A tryptophan, the first of two that sit side by side in a loop, is the landmark of this site on a PBS lyase from Cyanophyceae. Nearby, the target's helices present further aromatic rings among acidic and polar side chains. The binder is a 65-residue minibinder that lays helix 1 against the tryptophan loop and the target's C-terminal region, and helix 2 against helices nearer the N-terminus. All structures and outcomes described here come from computation, not from experiment.

Target sequence: MNLQEVKHQFPEAAGEIEILESLGFASRSADWIDTLDIEQAQTACWLLGRVGNDQDADILISILSSQSSELWMQAATSLSLIATEKHFKSLLSILSTSSDPIQRNSVVYALAFLSNCEVNQEVISVLTEVAANTSETAFIRAQALEGIGNKLSQELPANLYQQALNVIIQGLDDAEAEVRFWSCFAAGAINIQETLPKLELLAQTDKTIVPGWWSVGEEAEDSITLMNGGEPPLREPEISKKLT

Starting binder sequence: MRKRSEYYKARHIRVKILNLAEEIKNSDDEETREILFEIIMFLIERFFDEDDSDEIIELVEKILE

The two are predicted to dock like this:
């Protein structure tokens, strides 16, 4: 997509895009976004997800690794659109060095929703490690499980595939309902047949509601329906609290 | 199998969008509201066709009113 196409599709952003053009967008250096005010910087990060190239993915990674925490989710969102396999090591490096839960979650989000490339064994290995790591918050472990459910492929090495399956299976017994819920999701999405007895037990017994969603048991029931060739119902979420 | 899995994933994305709309409604920080709204529009554009997008936008608008 080019800038004129973006202005046409998002006319509410056209004025801000024109401001960014006047501020040097076309000749942007690696640190150009640091020269902008916060609102302009957020729009710039968003815009790079629409028109960005490999160098812009590097710029967004630099932001995601920086102290500019207010830009992290916008950078991660745009990275999920434009990042390719050549950016995986840099993304994973941020995750290996960060202790900030918001920064870590932003990286896991970018990996979980990659749309411009297929994931490789390194990405799946890291998502599997995050999901299994009890030092991670339940929120981050659950998002890693969602990422595995989104991205796991039988084209990966059999040993790694089995390790990812085992983490999902263990997540069905996690103390945190959010982890159990997203493990049910992943089991259904991947169609892990050996989980059916456990999913049946959860469907009958686990009435714990995940805030903003439904119960673990309801997700287990829907996963079983999907795995048996049916179509799970649309559900209305309990819009009450959002876990962080 | 992949097509059913994609339907299942899209169902969860729909709920994430509705939760973000509720967060916007409950936020008094204008910068947060703008960021969340951009994320909503990104998720709608990426994961839904025109007919489903119209339904979700209508639901978001009801939450925000």
């Amino acid at each position: 997509m080019n800038l004129q196409e973006v202005k046409h599709q998002f006319p509410e952003a056209a004025g801000e895009i024109e401001i960014l053009e006047s501020l040097g967008f076309a000749s942007r250096s690696a640190d150009w976004i640091d020269t902008l005010d916060i609102e302009q910087a957020q729009t710039a990060c968003w815009l790079l997800g629409r028109v960005g190239n490999d160098q812009d993915a590097d710029i967004l990674i630099s932001i995601l690794s920086s102290q500019s925490s207010e830009l992290w989710m916008q950078a991660a969102t745009s990275l999920s659109l434009i990042a390719t396999e050549k950016h995986f090591k840099s993304l994973l490096s941020i995750l290996s060095t960060s202790s900030d839960p918001i920064q870590r979650n932003s990286v896991v989000y970018a990996l979980a929703f990659l749309s411009n490339c297929e994931v490789n064994q390194e990405v799946i290995s890291v998502l599997t490690e995050v999901a299994a790591n009890t030092s991670e918050t339940a929120f981050i472990r659950a998002q890693a499980l969602e990422g595995i459910g989104n991205k796991l492929s039988q084209e990966l090495p059999a040993n790694l595939y089995q390790q990812a399956l085992n983490v999902i299976i263990q997540g069905l017994d996690d103390a945190e309902a959010e982890v159990r819920f997203w493990s049910c999701f992943a089991a259904g999405a991947i169609n892990i047949q050996e989980t059916l007895p456990k999913l049946e037990l959860l469907a009958q017994t686990d009435k714990t509601i995940v805030p903003g969603w439904w119960s673990v048991g309801e997700e287990a029931e829907d996963s079983i329906t999907l795995m048996n060739g049916g179509e799970p119902p649309l559900r209305e979420p309990e819009i009450s609290k959002k876990l962080t | 199998m992949r097509k059913r899995s994609e339907y299942y994933k899209a169902r969860h994305i729909r709920v994430k969008i509705l939760n973000l709309a509720e967060e916007i409604k409950n936020s008094d920080d204008e910068e947060t509201r703008e960021i969340l709204f951009e994320i909503i529009m990104f998720l709608i554009e990426r994961f839904f066709d025109e007919d489903d997008s119209d339904e979700i936008i209508e639901l978001v608008e009801k939450i925000l009113e």

Each design mutates the template, the best-ranked binder so far, and is compared with it.

The first design, Y7G, ranks about level with the starting binder, which remains the template. In helix 1, Y7 rests against the target's E231 and P232 and hydrogen-bonds to the P232 backbone. Glycine has no side chain to do either, yet the ranking holds. The variant cannot be placed with confidence, so this is only weak evidence that the ring is dispensable.

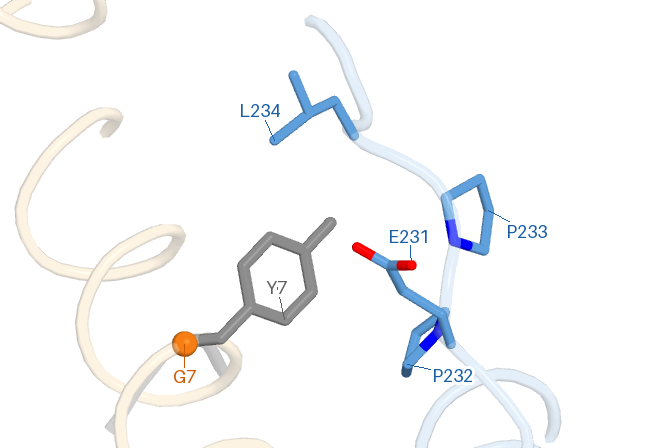
Y7G beside target residues E231, P232 and L234, with the old side chain in gray, the new one in orange and the target's residues in blue. These views use one predicted model apiece and draw its polar contacts as dashes; the discussion ignores those that don't recur across predictions.

F42D, in helix 2, brings a predicted gain. The phenylalanine lies against the target's R50, T77 and L81. Aspartate keeps the contact with T77, forms a salt bridge with R50 and hydrogen-bonds to the target's W46 and Q74. A carboxylate probably suits this patch because it pairs with a positive charge and with donors that a phenyl ring merely covers. D42 enters the template.

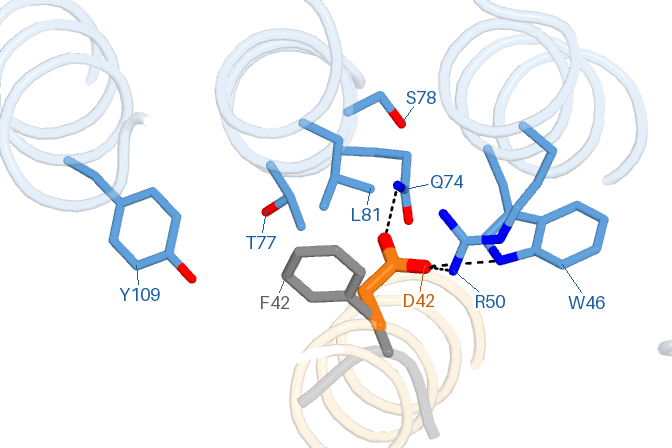
F42D among target residues W46, R50, Q74, T77 and L81.

With E31Q the ranking is essentially unchanged. Glutamate and glutamine at this helix 2 position both touch the target's I38, which suggests that the contact is indifferent to the charge. The template keeps E31.

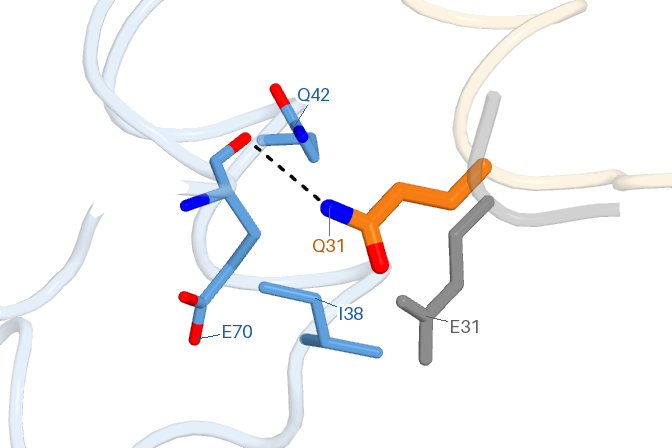
E31Q near target residues I38, Q42 and E70.

R46W ranks worse and is dropped. The binder's R46, in helix 2, lies along the target's L81 and hydrogen-bonds to S80 and the backbone of F113. The tryptophan variant has no reliable modelled position, but a rigid indole is plausibly a poor substitute for a flexible chain ending in several hydrogen-bond donors.

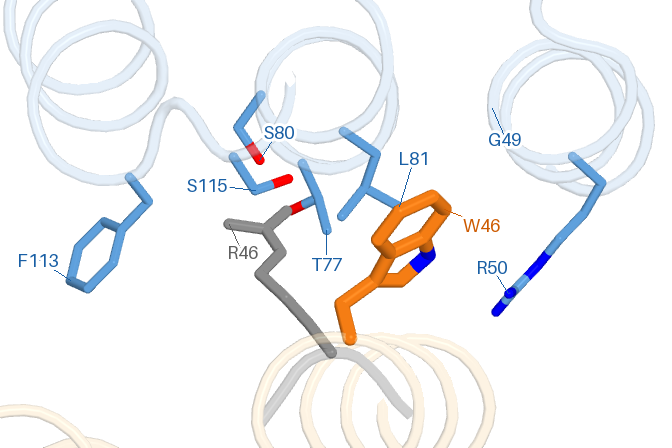
R46W with target residues S80, L81, F113 and S115.

A predicted loss follows from V15A. In helix 1, V15 nestles against the target's paired tryptophans, W213 and W214, and against P237. How the alanine variant sits is uncertain, though a lone methyl group would be expected to fill this hydrophobic corner less well. Valine stays.

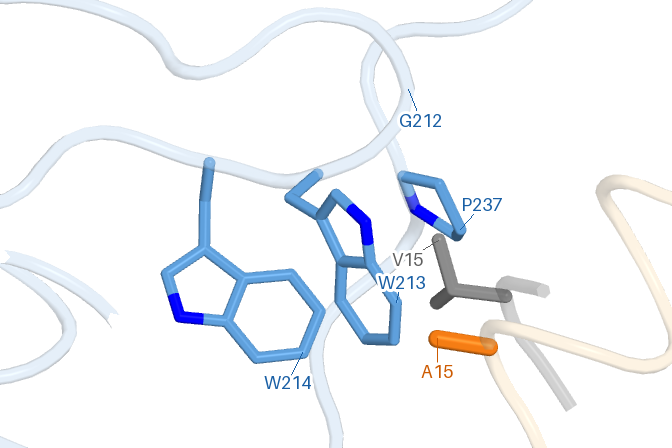
V15A against target residues W213, W214 and P237.

K16D ranks far worse, and the template retains its lysine. K16, next along helix 1, runs across the target's W213 and ends in a salt bridge with E146. No trustworthy arrangement emerges for the variant. Aspartate is probably too short to cover the ring, and it would offer a negative charge to a glutamate.

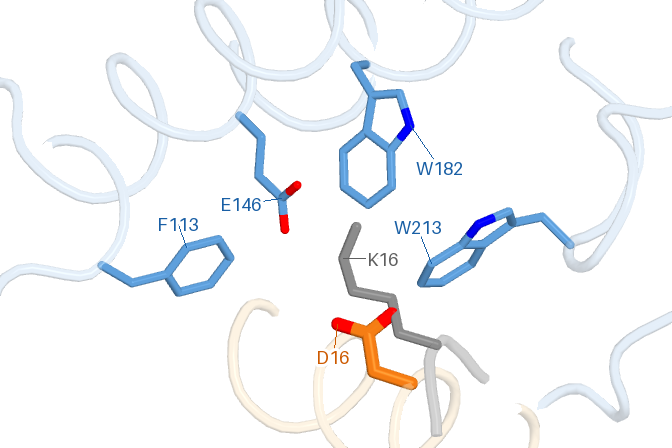
K16D near target residues E146, W182 and W213.

The pair S5L+E31V ranks better and is carried forward. In helix 1, serine only grazes the target's A189, whereas leucine packs against it. In helix 2, valine takes over the glutamate's contact with the target's I38. Both mutations match a nonpolar side chain to a nonpolar partner, but their shares of the gain cannot be separated. Elsewhere, the binder's R4 loses contact with the target's L226, and its Y8 with A189.

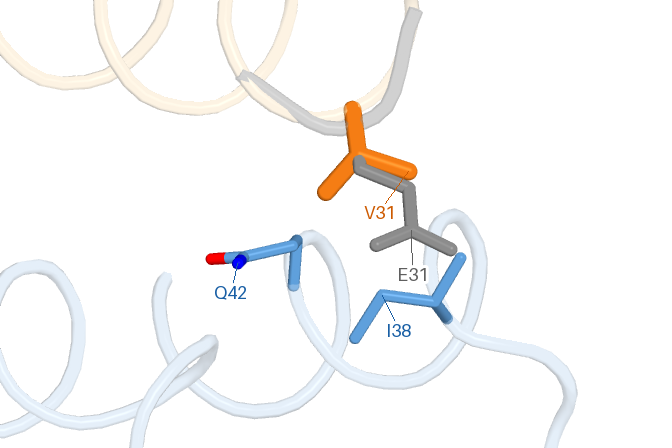
E31V, from S5L+E31V, beside target residues I38 and Q42.

I39L yields a predicted gain and joins the template. Isoleucine at this helix 2 position touches the target's M73, while leucine touches T77, and the binder's Y8 regains its contact with A189. The two side chains are equal in size, so the benefit may come from shape or from leucine's greater preference for a helix. The contacts alone do not settle it.

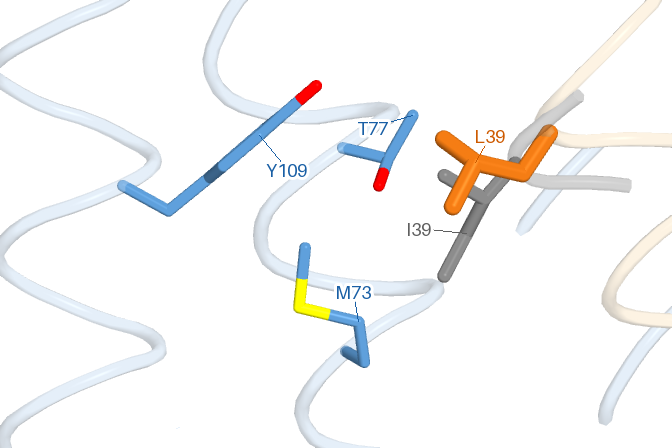
I39L among target residues M73, T77 and Y109.

For N19A the result is a large predicted loss. N19, in helix 1, sits against the target's G212, just before the tryptophans, and hydrogen-bonds to its backbone. Alanine makes no lasting contact with the target. The amide seems to fasten this part of the helix to the loop, and it is kept.

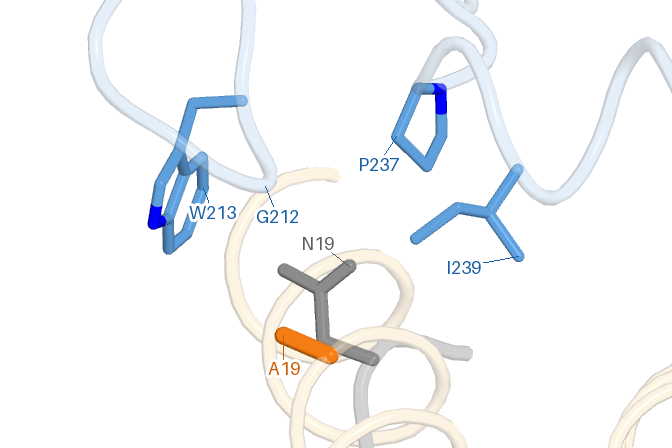
N19A facing target residues G212, W213, P237 and I239.

N19T also ranks worse, though less severely, and is set aside. Threonine loses G212 and only brushes the target's I239. Among other shifts, the binder's H12 packs against the target's E219 and its I63 against L243, while its E30 comes near the like-charged target E39. Polarity alone appears insufficient at position 19, perhaps because threonine's hydroxyl lacks the reach of the amide.

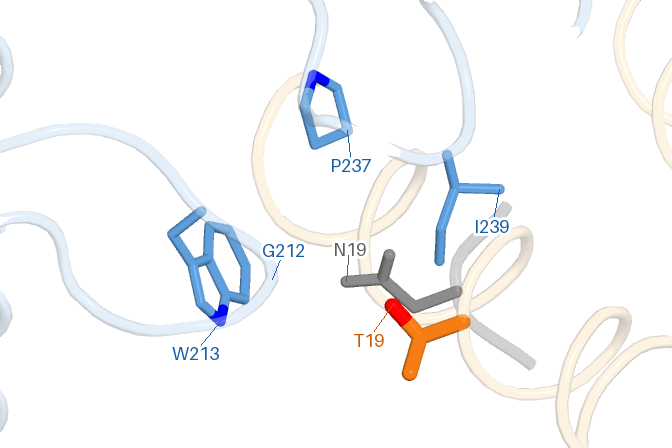
N19T with target residues G212, W213 and I239.

Y8T+H12I, both in helix 1, ranks far worse. Y8 spreads over the target's F185, A189, D222, L226 and P232 and hydrogen-bonds to E219 and S223, whereas threonine reaches only F185 and L226. Isoleucine preserves the contacts of H12 with the target's W182, F185 and W213 and adds W214, but gives up a hydrogen bond to E219. The binder's R4 and L5 also lose contacts. Reduced packing, lost polar bonds or both could be responsible, and neither mutation is retained.

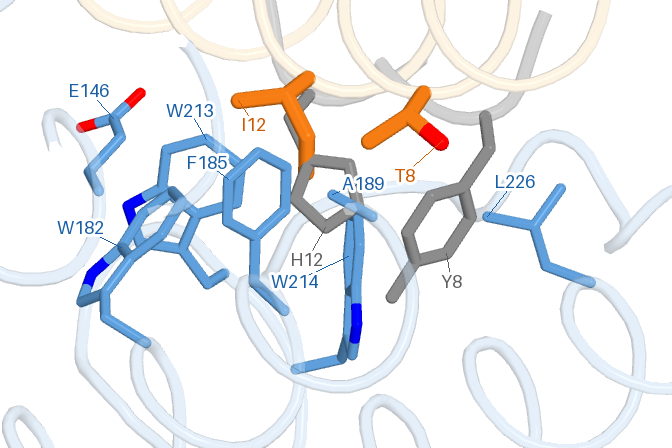
Y8T+H12I among target residues W182, F185, W213, W214 and L226.

Combining E45D+R46A in helix 2 gives a predicted loss. Aspartate maintains the salt bridge from position 45 to the target's R50. Alanine forfeits the arginine's hydrogen bonds to the target's S80 and F113 and only skims L81 and S115. A new bond from the binder's K9 to the target's N150 backbone does not rescue the design. The missing arginine is the likelier cause, although the pair cannot establish that, and the template is unchanged.

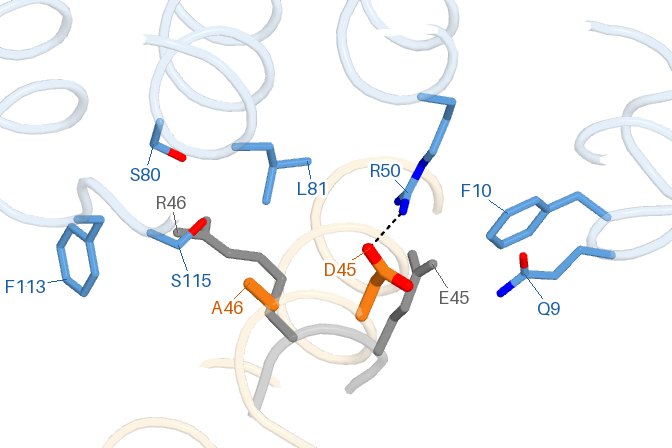
E45D+R46A near target residues R50, S80, L81, F113 and S115.

Y8F+E34N ranks better and becomes the template. Phenylalanine surrenders the hydroxyl's bonds to the target's E219 and S223 but keeps the ring's broad packing, now including S223. In helix 2, E34 lies close to the target's E16 and E39, where repulsion is likely. Asparagine removes that charge and hydrogen-bonds to the target's Q42. Meanwhile the binder's R11 loses its salt bridge to E219, and its E30 approaches the target's E39. Either mutation may supply the gain, but the hydroxyl at position 8 is evidently not essential in this combination.

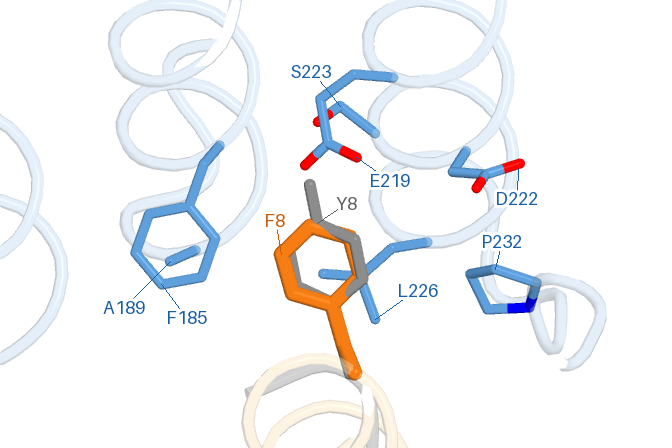
Y8F, from Y8F+E34N, among target residues F185, A189, E219, S223, L226 and P232.

R46V produces a large predicted loss and is discarded. Valine still touches the target's L81 but cannot hydrogen-bond to S80 or the F113 backbone. The binder's V31 and N34 also lose their bonds to the target's Q42, although R11 recovers its salt bridge to E219. Taken with the tryptophan and alanine variants, this suggests that position 46 needs arginine's reach and donors, and that nonpolar contact is not enough.

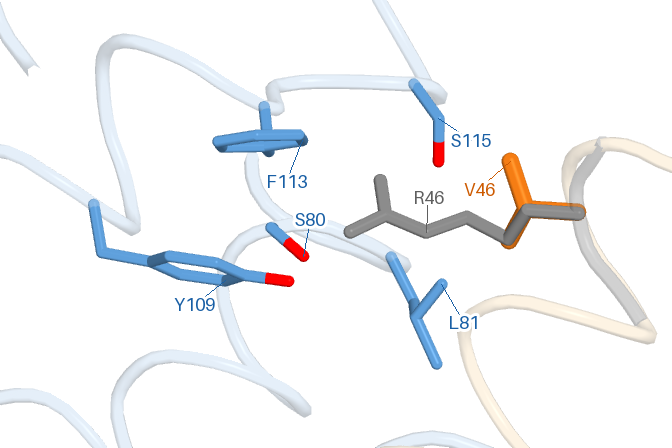
R46V beside target residues S80, L81 and F113.

The design K16R+I35N ranks worse, so neither mutation is adopted. Arginine reproduces the lysine's salt bridge with the target's E146 and its contact with W213. In helix 2, I35 packs against the target's M73 and Q74, which asparagine hardly reaches. The binder's E38 also loses a hydrogen bond to Q74, and its E45 the salt bridge to R50. A loosened helix 2 is a reasonable explanation, though a cost from the arginine cannot be excluded.

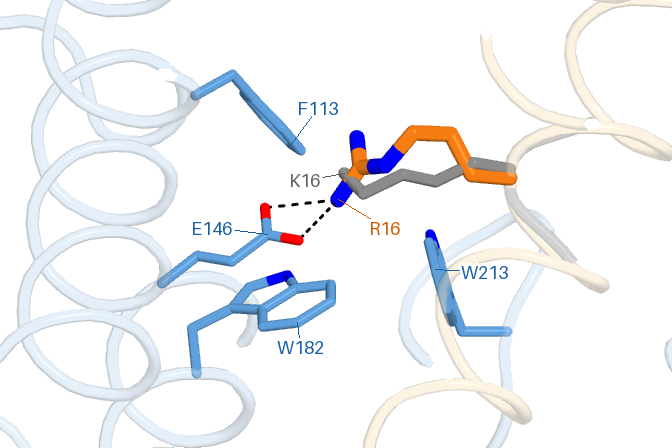
K16R, from K16R+I35N, near target residues E146, W182 and W213.

N19A, made this time on the template carrying F8 and N34, again ranks far worse. The hydrogen bond and packing with the target's G212 disappear, and alanine finds no stable replacement. The binder's K9 and V31 also slip away from the target's N150 and I38, respectively. The same result on different templates strengthens the case for asparagine, which stays.

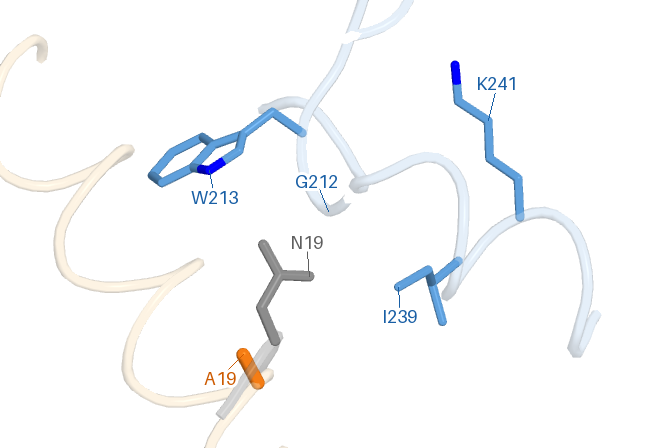
N19A with target residues G212, W213, I239 and K241.

The best design overall is therefore S5L+Y8F+E31V+E34N+I39L+F42D. It ranks far better than the starting binder, and its interface is predicted with confidence. In that model the binder's L39 rests on the target's M73 and Y109, and D42 retains its salt bridge with R50.

Final binder sequence: MRKRLEYFKARHIRVKILNLAEEIKNSDDEVTRNILFELIMDLIERFFDEDDSDEIIELVEKILE

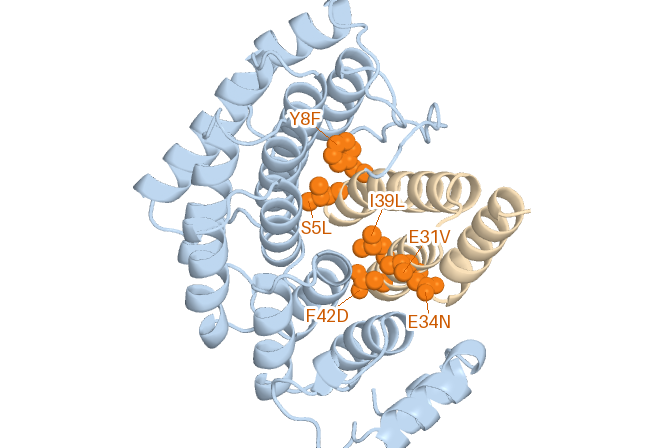
The whole final complex, with the target in pale blue, the binder in pale orange and the side chains that differ from the start as orange spheres.

On binder helix 1, the predictions favor a close fit around the target's tryptophan loop: valine at 15 against W213 and W214, a long positive side chain at 16 that reaches E146, and asparagine at 19 for the G212 backbone. The best design also places an aromatic ring at 8 over the target's F185 and L226, histidine at 12 between the target's aromatic rings and E219, and leucine at 5 on A189, although these positions are tested only in pairs.

On binder helix 2, they favor aspartate at 42 facing the target's R50, leucine at 39, and arginine at 46 bonding to the target's S80 and F113 backbone. With less certainty, they support nonpolar side chains at 31 and 35 and a neutral amide at 34, near the target's acidic residues. They count against shrinking position 15, making 16 acidic, replacing the amide at 19 with alanine or threonine, and exchanging the arginine at 46 for a hydrophobic side chain, whether large or small.